The target is an excalibur calcium-binding domain-containing protein from Paracoccaceae.

Target sequence: MLQASRLLILLLFTTSCAASISSQASYFENLSTSELWQLQAVPSTPDKVMLVEAILASRGEYSRGRYTYLGSSTAFRVGNSVHRRNKENTLDKNCSDFETSAAAQLFFIKNGGPTRDPAGLDRDGDGFACEWGTVIKQNRTKSLKKTVSRTYYQPRCYVGPRGGRYTISASGRKNYGGC

Starting minibinder sequence: QEFSEEERELINKILWVVEYSKDPKKIERTLRKTIRYIKKNGLLKNKEMRETFYENLSDPKLRDLAIKLFAE

A model of the two together, with the target as the first chain:
Amino acid sequence: MLQASRLLILLLFTTSCAASISSQASYFENLSTSELWQLQAVPSTPDKVMLVEAILASRGEYSRGRYTYLGSSTAFRVGNSVHRRNKENTLDKNCSDFETSAAAQLFFIKNGGPTRDPAGLDRDGDGFACEWGTVIKQNRTKSLKKTVSRTYYQPRCYVGPRGGRYTISASGRKNYGGC
Amino acid sequence: QEFSEEERELINKILWVVEYSKDPKKIERTLRKTIRYIKKNGLLKNKEMRETFYENLSDPKLRDLAIKLFAE
């Protein structure tokens, strides 16, 4: 009991050290997809949420449900240039070196983003490398469209007072041809 | 224990300001405004949700301020 408690305290001290998120990237990359989605759903520091979303995207994971999708907590930041960019040129990478903007974002965060940008991948300084900001905004729009389409355009079939079957269109009108 | 989309957006906005702003007065003003809005609109009612928010404030002065503002 006492030995287990001391080991827990030591682990908490080593894991709660003020290490940057970039130095912890291997830990997050080893988490399951489900664990990453749980982390994405909880408010956290910007670099942590950006890293988690970039890892999910690198696994092809863009949405898990109505309220759980990449960009749900970050799309509001796209175009908000809060990071002053001084060209350091310490890494020889550019946006064309990455197969996807998700890969570019992951590299950017792992190398000190969003605060630092040694490869110059986030020129406007909003914290989203290359085309990643556009991808996140598009994913939010797509996720919201899916929810609206499923809710408003494909309702269950109803039976009217005279026995006619109908659906309710997106405009709210009865559509007797939809059943 | 699930945060709504509005709760996540509000908290992430303030954590972004806290992390990257260079202006201490802007940080404090934004924190006060955000917590006032949260309380007025009945958000973060669960104590564990508020503890999660406090844990993300690395500056002890801001953490103590947030705790005080929620208690008022």

All structures here are predicted, and every verdict on binding comes from scoring their interfaces rather than from measurement.

## Mutant 1: L44I

L44I is predicted to be harmful. Binder Leu44 lies in a loop with no lasting target contact, yet with isoleucine there the binder cannot be placed reliably. A β-branched side chain may suit the loop poorly, but the contacts offer no explanation. The starting design remains the baseline.

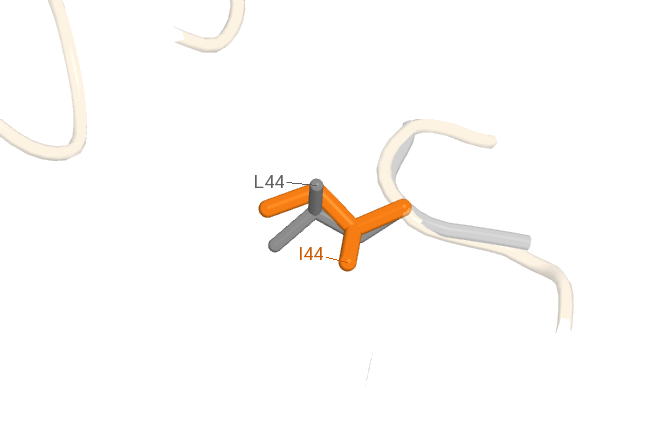
L44I overlaid on the earlier pose, with the old side chain gray and the new one orange; target residues, blue in close-ups, are too distant to appear. These views use one predicted model apiece and draw its polar contacts as dashes; the text follows the consensus of the predictions, so the two can differ.

## Mutant 2: L15F/R50E/T52E/N56I

The predicted effect of L15F/R50E/T52E/N56I is negative. In the baseline, binder Leu15 on helix 1 and Asn56 on helix 3 both rest against target Ser44, and Asn56 hydrogen-bonds to the backbone of target Pro43. Binder Thr52 only grazes the target, and Arg50 has no consistent contact. Isoleucine cannot make the Asn56 hydrogen bond, which may help explain why the mutant has no clear binding mode, though no mutation is tested alone. All four are dropped.

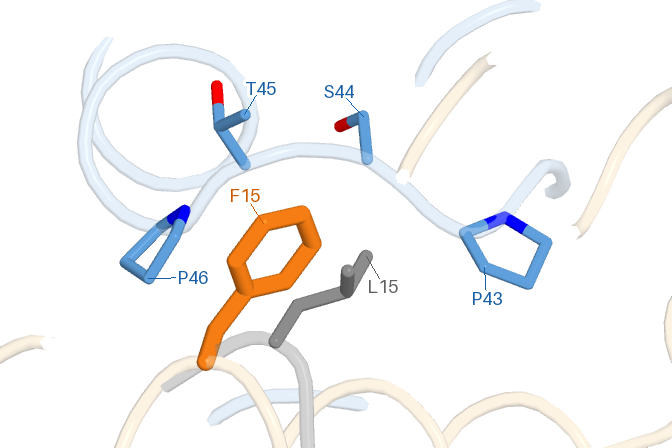
L15F overlaid on the earlier pose, beside target Pro43, Ser44, Thr45 and Pro46.

## Mutant 3: E5P

E5P is predicted to stabilize the complex. Binder Glu5, at the start of helix 1, hydrogen-bonds to target Tyr69, whereas proline lies against target Tyr67. Binder Glu9 also gains a contact with target Phe76. Proline is usually well tolerated in the first turn of a helix, and its nonpolar ring plausibly suits an aromatic neighbor. This mutant becomes the baseline.

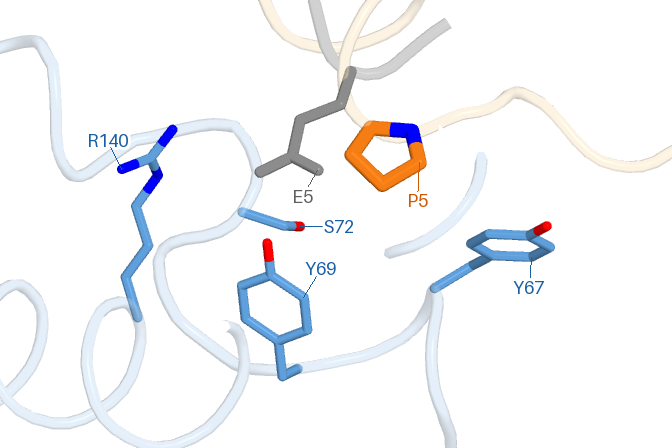
E5P with target Tyr67, Tyr69, Ser72 and Arg140.

## Mutant 4: E9K

E9K scores below the baseline. Binder Glu9 on helix 1 touches target Phe76, and with lysine in its place the model finds no dependable arrangement of the two chains. Target Arg140 is nearby, so repulsion between positive charges is a reasonable guess. Glu9 stays.

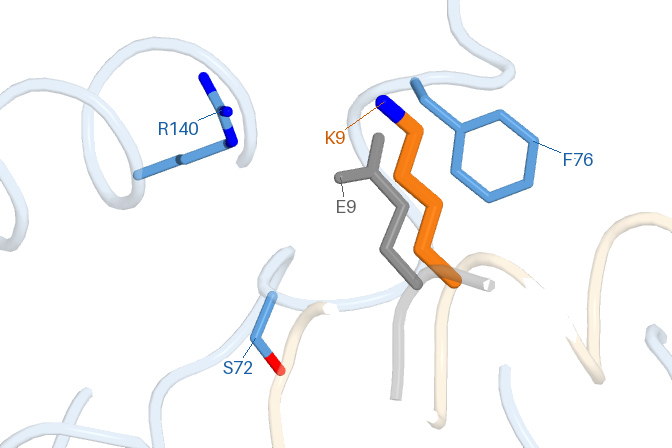
E9K with target Ser72, Phe76 and Arg140.

## Mutant 5: E2I/P5L/D64E

E2I/P5L/D64E has a large positive predicted effect. Binder Leu5 reaches both target Tyr67 and Tyr69, where proline meets only Tyr67. Binder Glu2 brushes target Tyr67 and Thr68, but its replacement has no regular partner, and position 64 on helix 4 has none before or after. The contact between binder Glu9 and target Phe76 is lost.

Fuller hydrophobic coverage of the two tyrosines is a plausible explanation, although leucine cannot be credited apart from its companions. All three mutations enter the baseline.

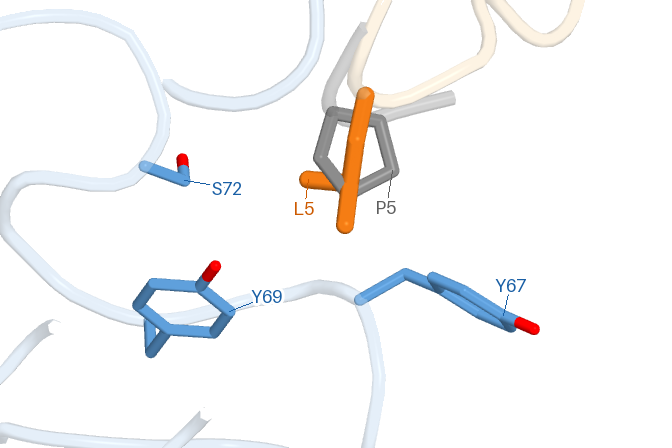
P5L with target Tyr67, Tyr69 and Ser72.

## Mutant 6: L44I

On the new baseline, L44I is predicted to be strongly harmful. Neither leucine nor isoleucine at this binder loop position keeps contact with the target, so the interface again gives no explanation. A loss in two backgrounds suggests that leucine matters to the binder's own structure, and it is retained.

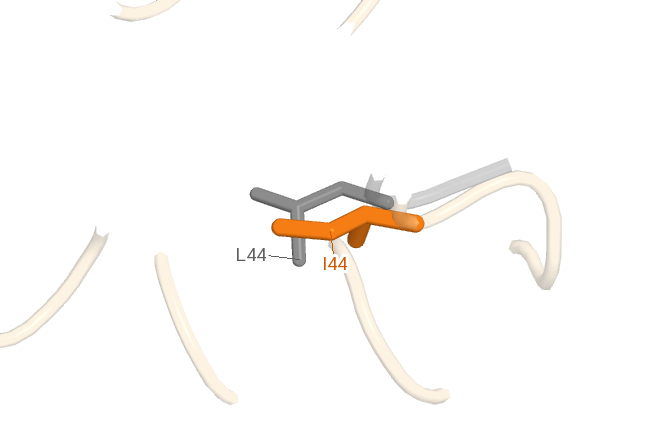
L44I, with no target residue near enough to be drawn.

## Mutant 7: E19A

E19A is predicted to be helpful. Binder position 19, late in helix 1, touches target Pro46 both before and after, so no new contact accounts for the gain. One possibility is that alanine avoids the cost of partly burying a charge against a nonpolar ring. Ala19 is carried forward.

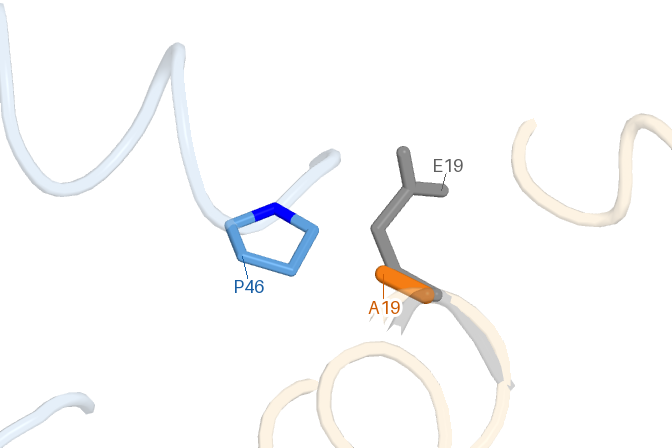
E19A beside target Pro46, with the old binder overlaid on the new pose.

## Mutant 8: R8K/I11V/E55S

R8K/I11V/E55S is predicted to be harmless, scoring about level with the baseline. On helix 1, binder Arg8 lies along target Ala41 and Pro43 and hydrogen-bonds to the backbone of target Tyr67. Lysine keeps that packing but bonds to target Gln40 and Ser72 instead. Binder Val11 meets Pro43 as Ile11 does, and position 55 stays out of the interface. These conservative helix 1 changes seem to preserve the essential chemistry, though opposing effects could cancel. The baseline is unchanged.

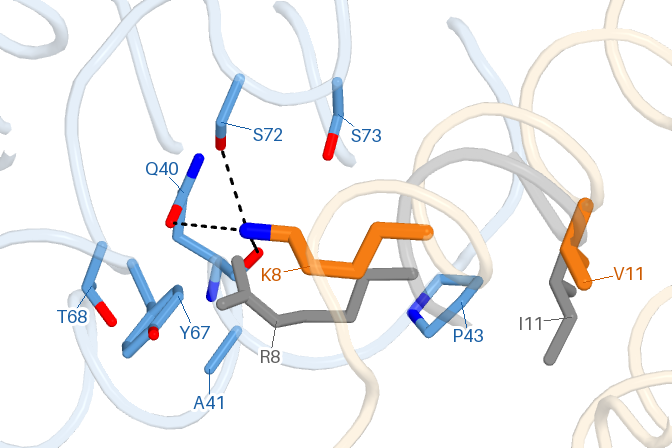
R8K and I11V with target residues including Gln40, Ala41, Pro43, Tyr67 and Ser72.

## Mutant 9: R8F

R8F is predicted to destabilize the complex severely. Binder Phe8 touches target Ala41, Val42, Pro43, Ser72 and Ser73, but cannot hydrogen-bond to the Tyr67 backbone. The binder shifts, bringing its Leu15 against target Pro43 and its Tyr20 against target Val82, while its Asn12 loses a hydrogen bond to target Ser73.

Taken with the lysine mutant, this suggests that position 8 needs a flexible chain ending in a positively charged hydrogen-bond donor, and that extra packing is no substitute. Arg8 is kept.

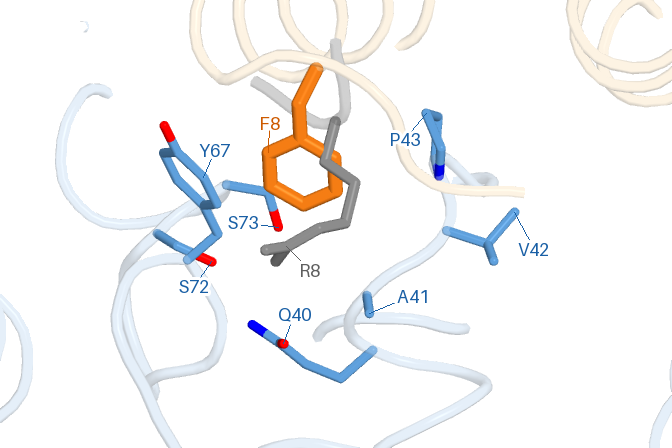
R8F with target residues including Ala41, Val42, Pro43, Tyr67, Ser72 and Ser73.

## Mutant 10: F3A/E6D/E9P/L15R

F3A/E6D/E9P/L15R scores far below the baseline and yields no trustworthy model of the complex. In the baseline, binder Phe3 covers target Val42 and Pro43, binder Glu9 now forms a salt bridge with target Arg140, and binder Leu15 meets target Ser44. Binder Glu6 has no stable partner on the target.

Alanine removes an aromatic surface, proline removes a charge and may distort helix 1, and arginine puts a charge at a packing site. Any of these could contribute, and none of the mutations is kept.

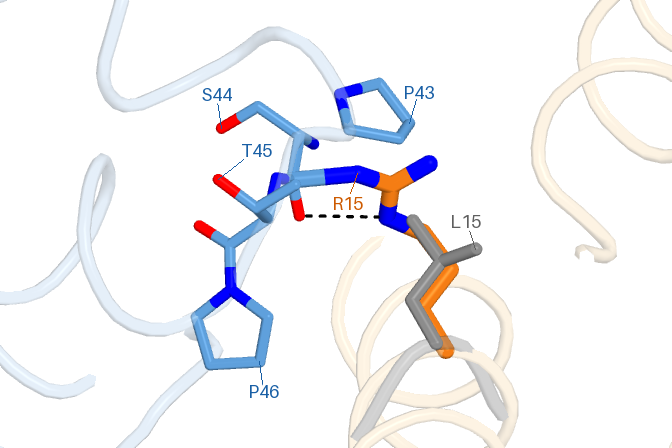
L15R with target Pro43, Ser44, Thr45 and Pro46.

## Mutant 11: K13V/K33W/N41D

For K13V/K33W/N41D, the predicted effect is strongly negative. Binder Val13 still touches target Phe76, as lysine does. On helix 2, Trp33 does not engage the target, while Asp41 gains a salt bridge with target Arg156. Binder Tyr20 also picks up target Val82.

However, binder Asn12 loses its contacts with target Pro43 and its hydrogen bond to Ser73, and binder Trp16 leaves Phe76. A peripheral salt bridge apparently cannot offset a disturbed center. Valine's low helix propensity may play a part, but its effect is not isolated. The baseline stands.

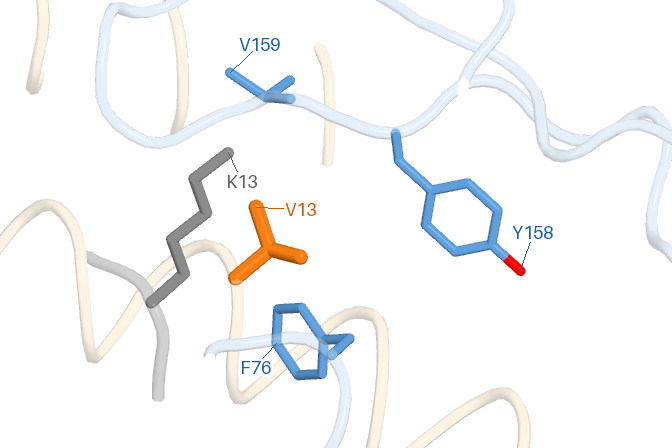
K13V with target Phe76, Tyr158 and Val159.

## Mutant 12: N12Q/L15I/W16D/A19L

N12Q/L15I/W16D/A19L scores above the baseline. All four mutations lie on the target-facing side of helix 1, and the binder settles into a shifted position. Binder Gln12 keeps asparagine's packing with target Pro43 and Ser73, adds Phe76, and trades the hydrogen bond to Ser73 for one to the Ser44 backbone. Binder Ile15 reaches target Pro46 as well as Ser44, and binder Leu19 offers Pro46 a larger nonpolar side chain.

Binder Trp16 spreads over target Pro46, Met50, Phe76 and Arg77, whereas the much smaller aspartate keeps Phe76 and forms a salt bridge with Arg77. Binder Glu9 regains Phe76, and binder Tyr20 adds target Val82. The new face plausibly matches the target better, with aliphatic groups at the proline and an acid at the arginine. The gain belongs to the whole set, which becomes the baseline.

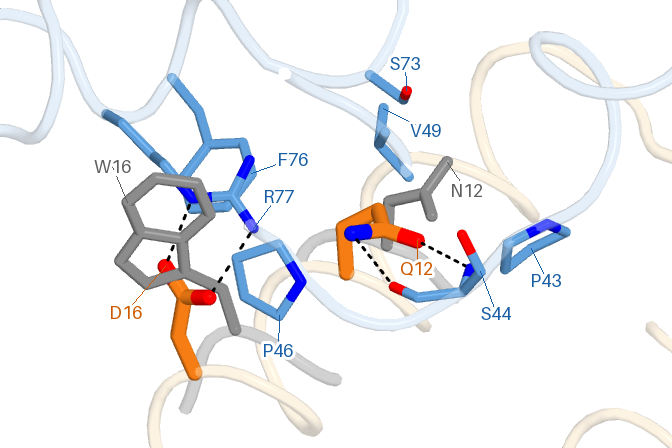
N12Q and W16D with target residues including Pro43, Ser44, Pro46, Ser73, Phe76 and Arg77.

## Mutant 13: F3Y

F3Y is predicted to destabilize the complex. In the binder's N-terminal loop, tyrosine covers target Val42 and Pro43 just as phenylalanine does, but binder Arg8 loses its contact with Pro43. The added hydroxyl may fit this nonpolar patch poorly or nudge the arginine aside. Phe3 remains.

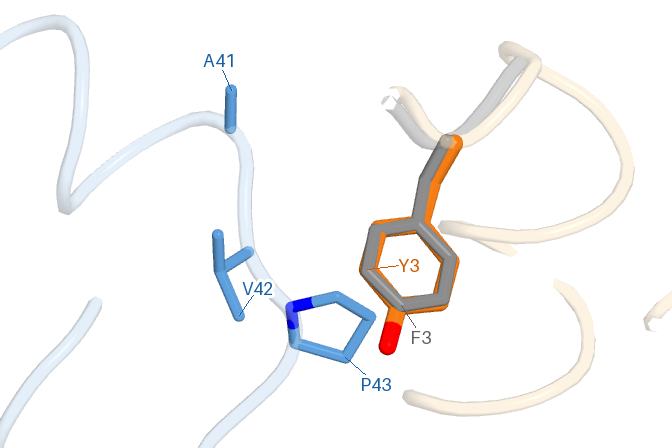
F3Y with target Ala41, Val42 and Pro43.

## Mutant 14: N56S

N56S is predicted to be very harmful. Binder Asn56 reaches from helix 3 to hydrogen-bond with the backbone of target Pro43. Serine makes no persistent contact, and the binder moves on the target. The shorter side chain probably cannot span the gap, suggesting that this bond helps set the binder's orientation. Asn56 is retained.

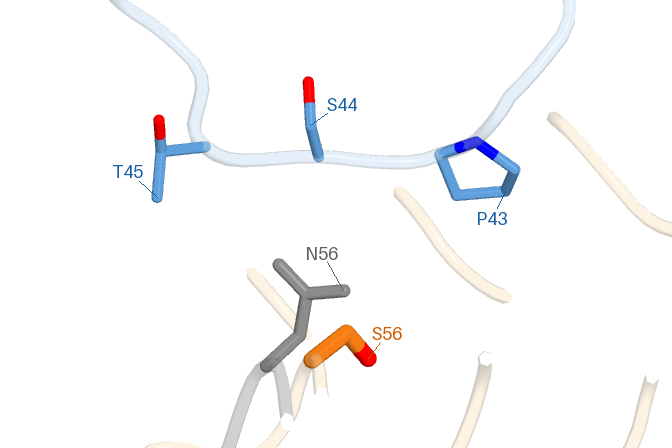
N56S with target Pro43, Ser44 and Thr45.

## Mutant 15: L5E/E9G/D16W/N56I

L5E/E9G/D16W/N56I falls far below the baseline, and its placement on the target is uncertain. Glutamate replaces the leucine lying against target Tyr67 and Tyr69, while glycine removes a side chain touching target Phe76 and may loosen helix 1. Tryptophan cannot form the salt bridge to target Arg77, nor isoleucine the hydrogen bond to target Pro43.

The starting binder docks with both Glu5 and Trp16, so suspicion falls more on E9G and N56I, although the causes cannot be separated. The mutant is discarded.

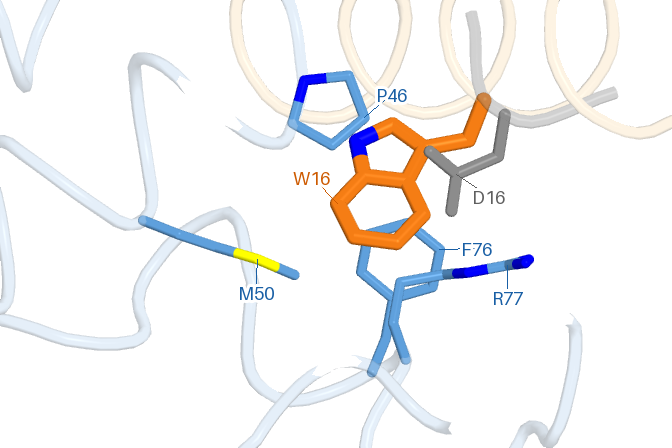
D16W with target Pro46, Met50, Phe76 and Arg77.

## The final design

Mutant 12 is the best design overall. It carries E2I/E5L/N12Q/L15I/W16D/E19L/D64E relative to the start, scores far above it, and has a confidently predicted interface.

Final sequence: QIFSLEERELIQKIIDVVLYSKDPKKIERTLRKTIRYIKKNGLLKNKEMRETFYENLSDPKLRELAIKLFAE

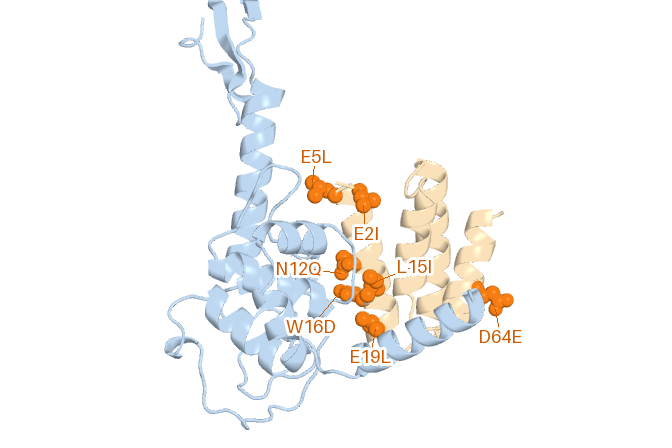
The final complex, with the target pale blue, the binder pale orange and side chains that differ from the start as orange spheres.

The predictions favor a binder that lays helix 1 across target residues Ala41 to Pro46 and the neighboring Tyr67, Tyr69, Phe76 and Arg77. Nonpolar side chains suit much of this surface: binder Phe3 and Ile11 at target Pro43, binder Leu5 at the two tyrosines, and binder Ile15, Leu19 and Tyr20 around target Pro46.

The favored polar side chains are those that reach the target's backbone or complement its charges. Binder Arg8 bonds to the backbone of target Tyr67, with lysine apparently tolerated in its place. Binder Gln12 and Asn56 bond to the backbone of target Ser44 and Pro43, respectively. Acids at binder positions 9 and 16 sit near target Arg140 and Arg77, and join binder Lys13 against target Phe76. Support for Leu5, Gln12, Ile15, Asp16 and Leu19 comes only from combined mutations.

The predictions argue against an aromatic ring at binder position 8, a short side chain at 56, a positive charge at 9, an added hydroxyl at 3 and glutamate at 5 or 19. They also disfavor isoleucine at binder position 44, even though it lies outside the interface.